The binder covered a largely helical surface of an EAL domain-containing protein from Leuconostoc, where alanine, leucine and isoleucine side chains formed a nonpolar patch bordered by charged residues. All structures and binding outcomes described here came from computation, not experiment.

Target sequence: MEKQFYFNAQPIVALNNYREYDVQFYELLLREVTTNCFPGQKFFDLIANETGNARFMLFFEQQIRLILQSKKINTVSINLDTVQLDYAATYIFLEKLSDLSAAIILEITEREYSAKTTTITDFILFAKSQGYRIVLDDIDVHSHLEAAEVDALGIIGVKISHEVIHKLPMPSFRRRITRFNAKMAAIHVDVIMEGVAEEAQVVRLFDLGIKYQQGYHFANQDMML

Starting minibinder, 87 residues: GAEEIFDELISLIDRLRKLSKAYVAGKGDIKDIEETKKQIIKVGKKLKKKNSELFNYALATIQHFAKKNPKNAFIYRNWIEVFKALQ

Modelled complex:
């Protein structure tokens, strides 16, 4: 497994001002050793059954423990594919890592969350019971979250997709983001902007109150693991 | 090696899960369930001798499926039977 895959750790930062920031946590991104890219179909074929997913989850647990034991990274976020949520190995993975759950954030897409299937609902409640916190990925800036829901499920943040950062020059989009950020602040949910590639974007986002940012602008802080 | 035995064991455990679900839905043959249980016990004892860490993971998998089925006595009893046989 370690001959085929590794994790890149991409920082999520909190801006103190236009130029200074502190790393809050790192998102662990699966990479194939031969390409240095996401494995694609090779990964999906591996996790297409209980056995393959069990082998992957054993590897993933070992990597997370090594990363956190290094003391170079104190908090990580991780992604799980929707198909993995039906396998026993995924829940065993969360149980085995529960001693570290305060240092592990689960990223779940808004689409997965909004589906309200028995599978996603059971997974989120189980993860909360083990001490894990949640970030909702690919949030729509028109989305509504209720404070009771946020508290019940352990949601601490939302990520606005890199796909919409090109709209940042548009005044209507800036007004929408500002409104959305204020709504999330009122319920104690941090807003993270993905896909930040340039200093001009950092400055504009910070002026709108979006201090949590992720993207290639911060790539000198990436950790190869 | 131990990893191949582990893969076989997890595959058998997953097979029992699928057979049990089908049987409760009125499909399949009880003989397949009983044979799969026997195979899990045989392979599980082999793994227990070779690698306790992988064996304990397989045991946790059995416990997970038992916990998922607290209201179905047939399914629950089959998982508990296998679990106890591997202790």
């Amino acid at each position: 497994m370690e001959k085929q895959f590794y994790f890149n750790a991409q920082p999520i930062v909190a801006l103190n001002n236009y130029r200074e920031y502190d790393v809050q946590f790192y998102e662990l991104l699966l990479r194939e050793v031969t390409t240095n890219c996401f494995p694609g179909q090779k990964f999906f074929d591996l996790i297409a059954n209980e056995t393959g997913n069990a082998r992957f989850m054993l590897f993933f647990e070992q990597q997370i423990r090594l990363i956190l034991q290094s003391k170079k990274i104190n908090t990580v976020s991780i992604n799980l594919d929707t198909v993995q949520l039906d396998y026993a190995a995924t829940y065993i993975f969360l149980e085995k890592l529960s001693d570290l759950s305060a240092a592990i954030i689960l990223e779940i897409t808004e689409r997965e969350y909004s589906a309200k299937t028995t599978t996603i609902t059971d997974f989120i409640l189980f993860a909360k019971s083990q001490g894990y916190r949640i970030v909702l990925d690919d949030i729509d800036v028109h989305s509504h979250l209720e404070a009771a829901e946020v508290d019940a499920l352990g949601i601490i943040g939302v990520k606005i997709s890199h796909e919409v950062i090109h709209k940042l020059p548009m005044p209507s989009f800036r007004r929408r983001i500002t409104r959305f950020n204020a709504k999330m602040a009122a319920i104690h949910v941090d807003v993270i902007m993905e896909g930040v590639a340039e200093e001009a974007q950092v400055v504009r986002l910070f002026d709108l109150g979006i201090k949590y940012q992720q993207g290639y602008h911060f790539a000198n802080q990436d950790m190869m693991l | 090696g131990a990893e191949e035995i582990f893969d076989e064991l997890i595959s058998l455990i997953d097979r029992l899960r699928k057979l049990s679900k089908a049987y409760v839905a009125g499909k399949g043959d009880i003989k397949d369930i009983e044979e799969t249980k026997k195979q899990i016990i045989k392979v599980g004892k082999k793994l227990k001798k070779k690698n306790s860490e992988l064996f304990n993971y397989a045991l946790a998998t059995i416990q997970h499926f038992a916990k998922k089925n607290p209201k179905n006595a047939f399914i629950y009893r089959n998982w508990i039977e296998v679990f106890k046989a591997l202790q």

Binder helix 1 lay against target E50, T51, A54, R55 and L58, while helix 3 covered target L58, A88, A89, Y91, I92 and K96. Each round mutated the best binder so far, the incumbent, and was judged against it.

In round 1, D7L/F65I scored far below the starting design. On helix 1, D7 had formed a salt bridge with target R55, which leucine cannot do; on helix 3, F65 had rested against target A88. The variant could not be placed reliably, and either mutation might have been responsible.

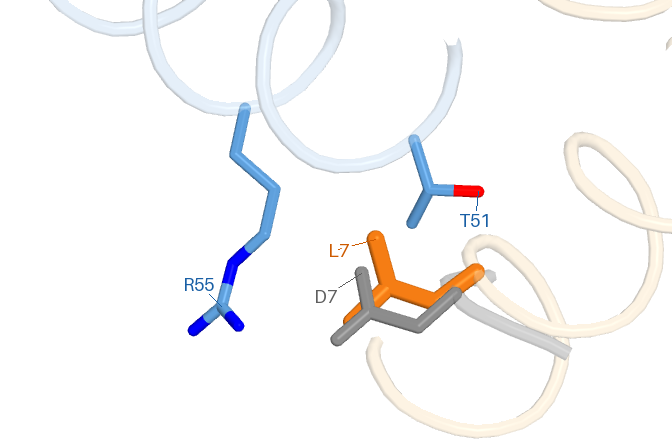
D7L beside target T51 and R55, with the old side chain gray, the new one orange and target residues blue. The close-ups each come from a single predicted structure, whose polar contacts are dashed; the text follows the consensus of the predictions, so the two can differ.

The predicted effect of I10R/Y57F, in round 2, was strongly negative. I10 had contacted target E50 and T51, and Y57 had hydrogen-bonded to the backbone of target A89. No dependable pose emerged to separate the cost of a long, charged arginine from that of removing the tyrosine hydroxyl.

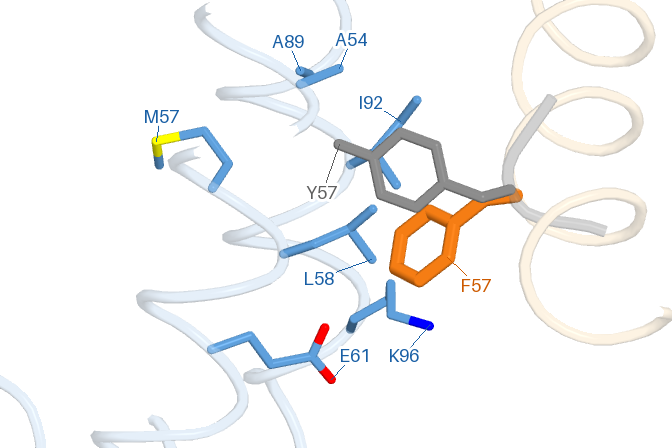
Y57F overlaid on the earlier pose, near target L58, A89, I92 and K96.

Round 3 tested D7K/T61S, which was far inferior by the score. Lysine put a positive charge where aspartate had paired with target R55, making repulsion plausible, although the binding mode was uncertain. T61, on helix 3, had only grazed target A88 and I92.

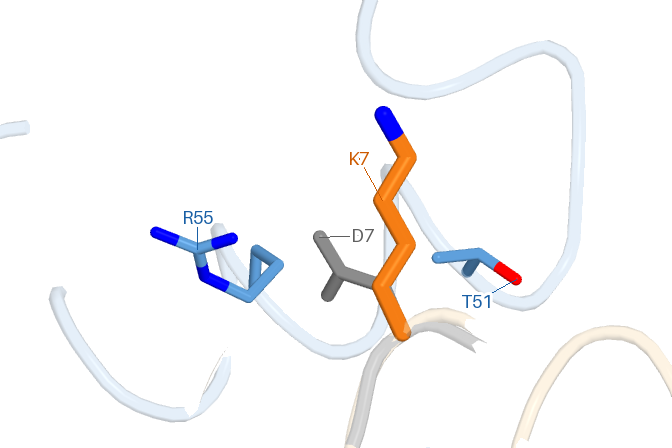
D7K overlaid on the earlier pose, beside target T51 and R55.

F6V/K67D, in round 4, was predicted to be strongly deleterious. The F6 ring had spanned target A54, R55 and L58, probably beyond a valine's reach, and K67D placed an acid near target E95. Without a credible pose, both explanations remained inferences.

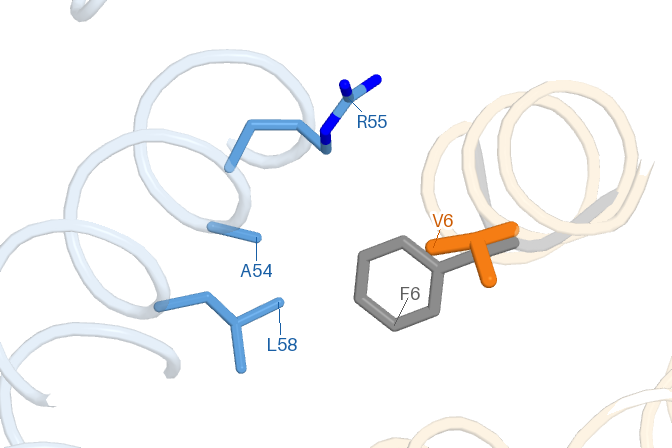
F6V overlaid on the earlier pose, facing target A54, R55 and L58.

In round 5, E3Q/S11E scored about level with the incumbent and was not kept. Both E3 and D7 lost their salt bridges to target R55, while residue 11 still only brushed target T51. This suggested that those ion pairs were not indispensable.

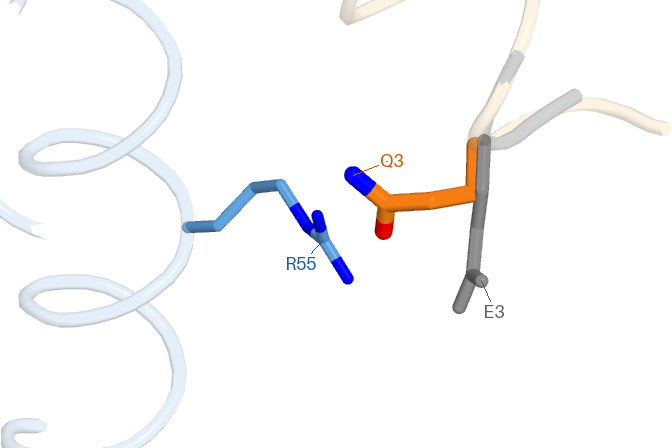
E3Q beside target R55.

Round 6 introduced L54F alone, and it scored below the incumbent. Binder L54, on helix 3, had made only glancing contact with target L58. The larger, rigid ring may have crowded this spot, but its placement was unresolved.

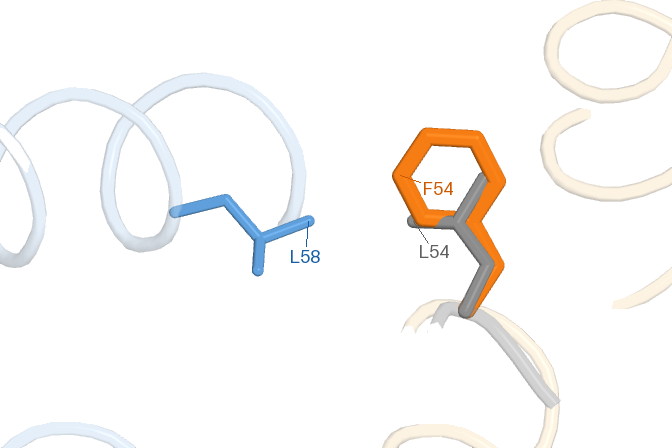
L54F overlaid on the earlier pose, near target L58.

The predicted effect of S11T/A60M, in round 7, was strongly positive, and the variant became the incumbent. Where serine had scarcely reached target T51, T11 hydrogen-bonded to it, including through a backbone group. M60 kept alanine's contact with target I92 and extended to target K96, as suits a long, flexible, nonpolar side chain. Binder Y57 meanwhile lost its hydrogen bond to target A89. Either mutation, or both, could have supplied the gain.

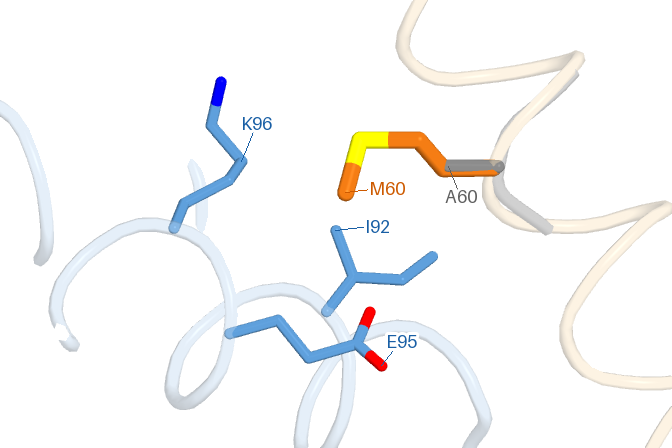
A60M among target I92, E95 and K96.

Round 8 brought I10V/D14E, which scored far below the new incumbent. Valine shortened the side chain lying against target E50 and T51, while glutamate lengthened an acid already close to target E50. Poorer packing and greater repulsion were both possible, though no trustworthy complex was obtained.

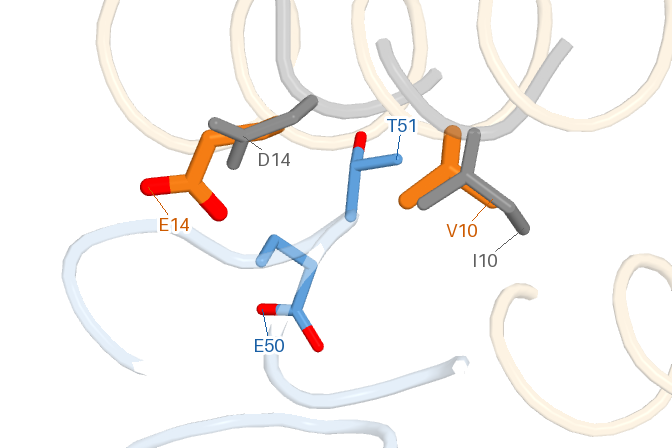
I10V and D14E opposite target E50 and T51.

M60R/N72A, in round 9, was predicted to be neutral and was set aside. R60 preserved the contacts with target I92 and K96 and added a salt bridge to target E95, and binder Y57 regained its hydrogen bond. Arginine's aliphatic stem apparently substituted for methionine, with no net reward for the polar additions. Residue 72, on helix 4, made no lasting target contact.

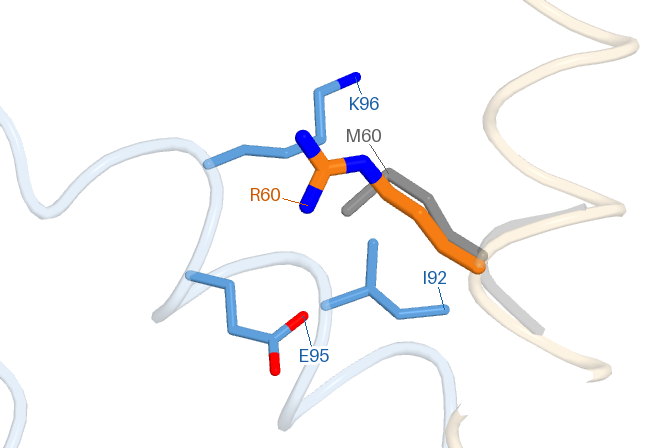
M60R among target I92, E95 and K96.

In round 10, Y57H was far superior by the score and was carried forward. Tyrosine had touched target A54, L58, A89, I92 and K96, whereas histidine lay against just A89 and I92. The single mutation earned the credit, but the contacts did not explain why. Perhaps the smaller ring let helix 3 sit more comfortably.

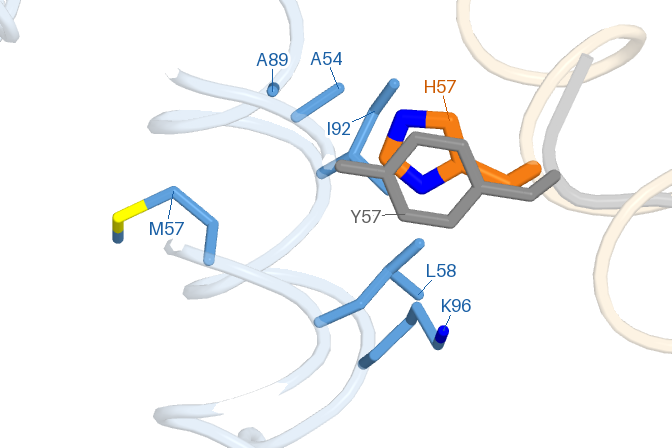
Y57H near target A54, L58, A89, I92 and K96.

Round 11 combined L9A/W79L, with no appreciable predicted effect, so the incumbent stood. Neither position, on helices 1 and 4 respectively, engaged the target consistently before or after. Binder F65 gained a contact with target E50, without evident benefit.

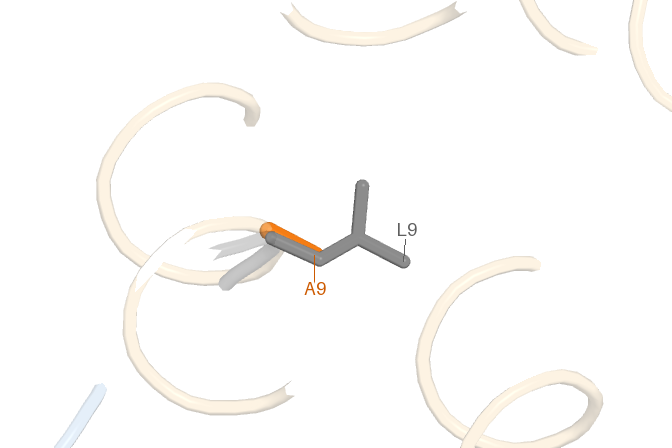
L9A, with no target residue close enough to be drawn.

T61V/H64V scored far below the incumbent in round 12. H64 had leaned on target A88 and Y91, whereas T61 had been marginal to the interface. The pose became uncertain; losing the histidine ring may have mattered, as may placing valine, a poor helix former, twice in helix 3.

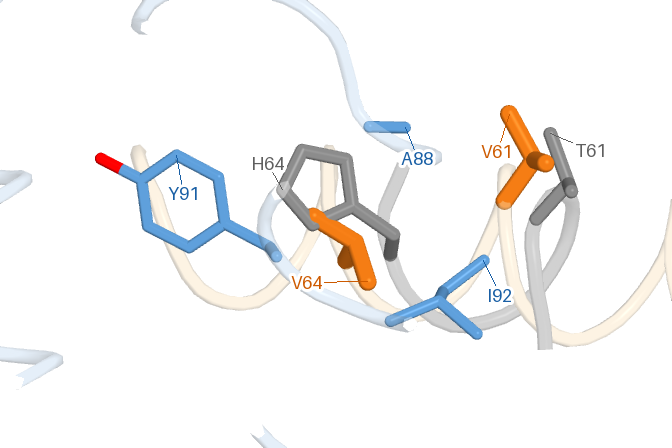
T61V and H64V opposite target A88, Y91 and I92.

In round 13, H57L/H64L was predicted to be highly deleterious. Together the histidines had covered target A88, A89, Y91 and I92, and the leucine variant had no well-defined placement. Hydrophobicity alone seemed insufficient, with a flat or polar ring possibly preferred at one or both positions.

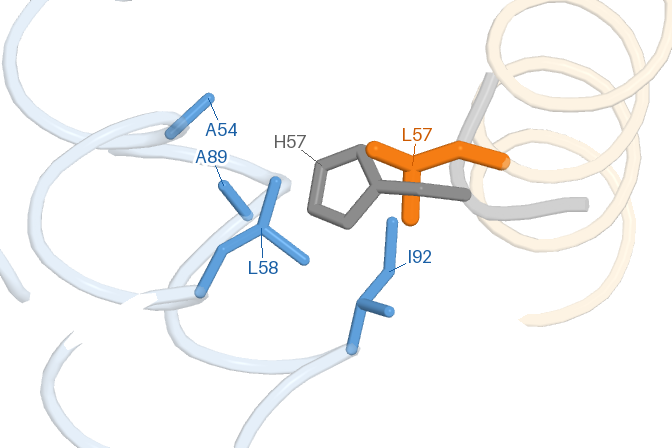
H57L near target A54, L58, A89 and I92.

Round 14 paired D14R/E53F and proved greatly inferior by the score. Replacing the acid beside target E50 with arginine looked electrostatically attractive, yet no reliable complex resulted. Binder E53, on helix 3, had lacked a stable target contact, so the contacts left this outcome unexplained.

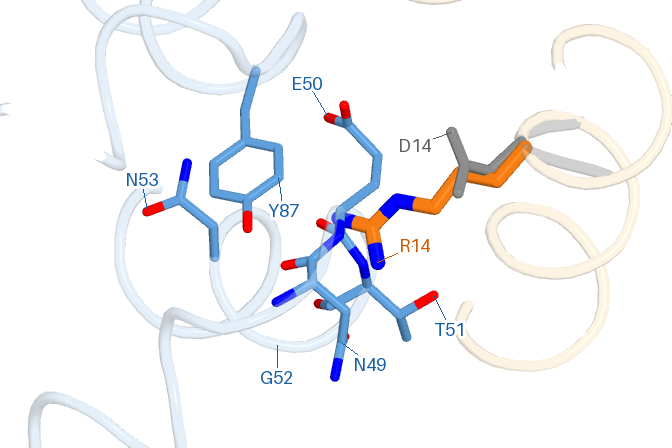
D14R overlaid on the earlier pose, near target E50, T51 and Y87.

N72E/W79L, in round 15, was predicted to be beneficial and became the incumbent. Neither helix 4 position held a persistent contact with the target. Elsewhere, binder F65 gained target E50 as a neighbor and M60 lost target K96. The effect was presumably indirect and could not be assigned to either mutation; W79L had been neutral alongside L9A.

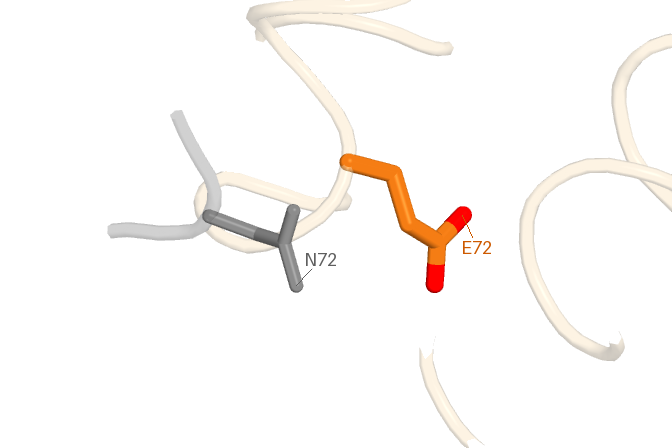
N72E, with the old binder overlaid on the new pose and no target residue close enough to be drawn.

For D14H/M60Y, in round 16, the predicted effect was large and negative. M60 had lain against target I92 and E95, where a rigid tyrosine might fit less well than flexible methionine or arginine. However, D14H also changed the residue facing target E50, and the pose was too uncertain to apportion blame.

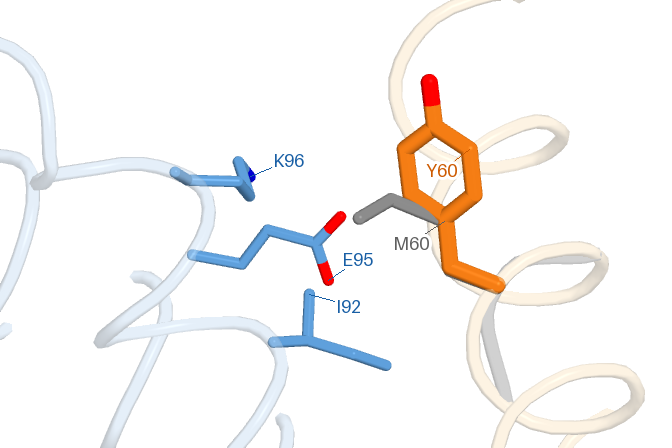
M60Y overlaid on the earlier pose, among target I92, E95 and K96.

In round 17, N56D/E72A was roughly equivalent by the score and was not adopted. Neither residue 56, on helix 3, nor residue 72 had a regular partner on the target. The result argued against a specific need for glutamate at 72.

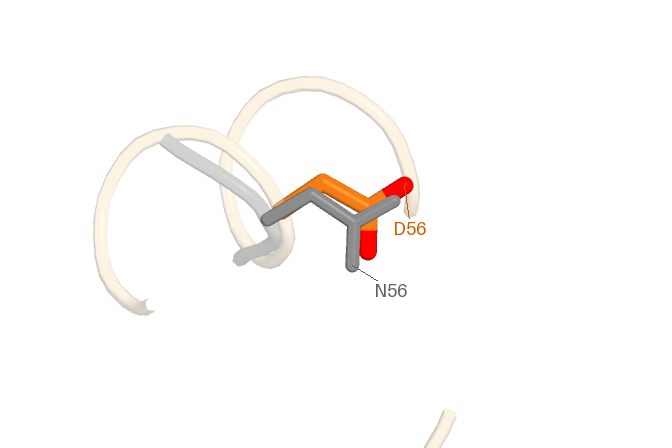
N56D, with no target residue close enough to be drawn.

Round 18 tested F6L/D7L, which scored on a par with the incumbent and did not replace it. L6 retained only target L58, while L7 gave up the salt bridge but nestled against target T51, A54 and R55. Binder E3 reached target L58, I10 reached target A54, and H57 hydrogen-bonded to target K96, plausibly offsetting the losses. D7L was thus tolerable here, hinting that round 1 reflected F65I or the different background.

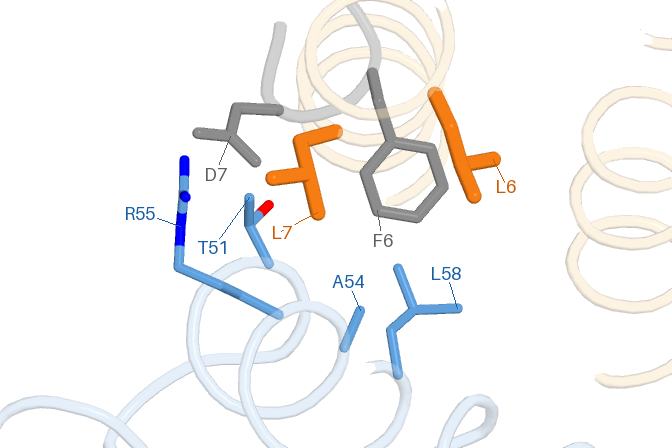
F6L and D7L against target T51, A54, R55 and L58.

The best design overall was the round 15 variant, S11T/Y57H/A60M/N72E/W79L relative to the start. It scored far above the starting design, and its confidently predicted interface also included salt bridges from binder K68 to target D86 and D122.

Final sequence: GAEEIFDELITLIDRLRKLSKAYVAGKGDIKDIEETKKQIIKVGKKLKKKNSELFNHALMTIQHFAKKNPKEAFIYRNLIEVFKALQ

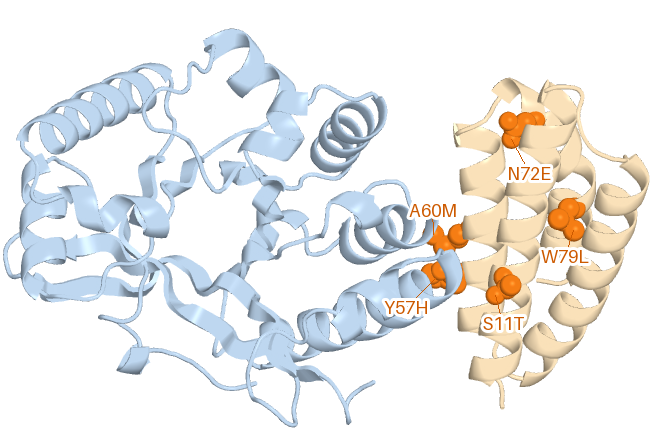
The final complex, with the target pale blue, the binder pale orange and side chains differing from the start as orange spheres.

Taken together, the predictions favored an interface carried by two binder helices. On helix 1, they favored a sizable hydrophobe at 6 against target L58, isoleucine at 10, and a hydrogen-bonding threonine at 11 beside target T51. Position 7, facing target R55, accepted aspartate or, together with L6, leucine. On helix 3, they favored histidine over tyrosine at 57 and a long, flexible side chain at 60 over target I92, with H64 and F65 retained around target A88 and K68 beside the target's acids.

The predictions disfavored phenylalanine at binder position 54. Also best avoided, though tested only in pairs, were lysine at 7, valine at 6, leucine at 57, tyrosine at 60, and the replacements tried for I10, D14, H64 and F65.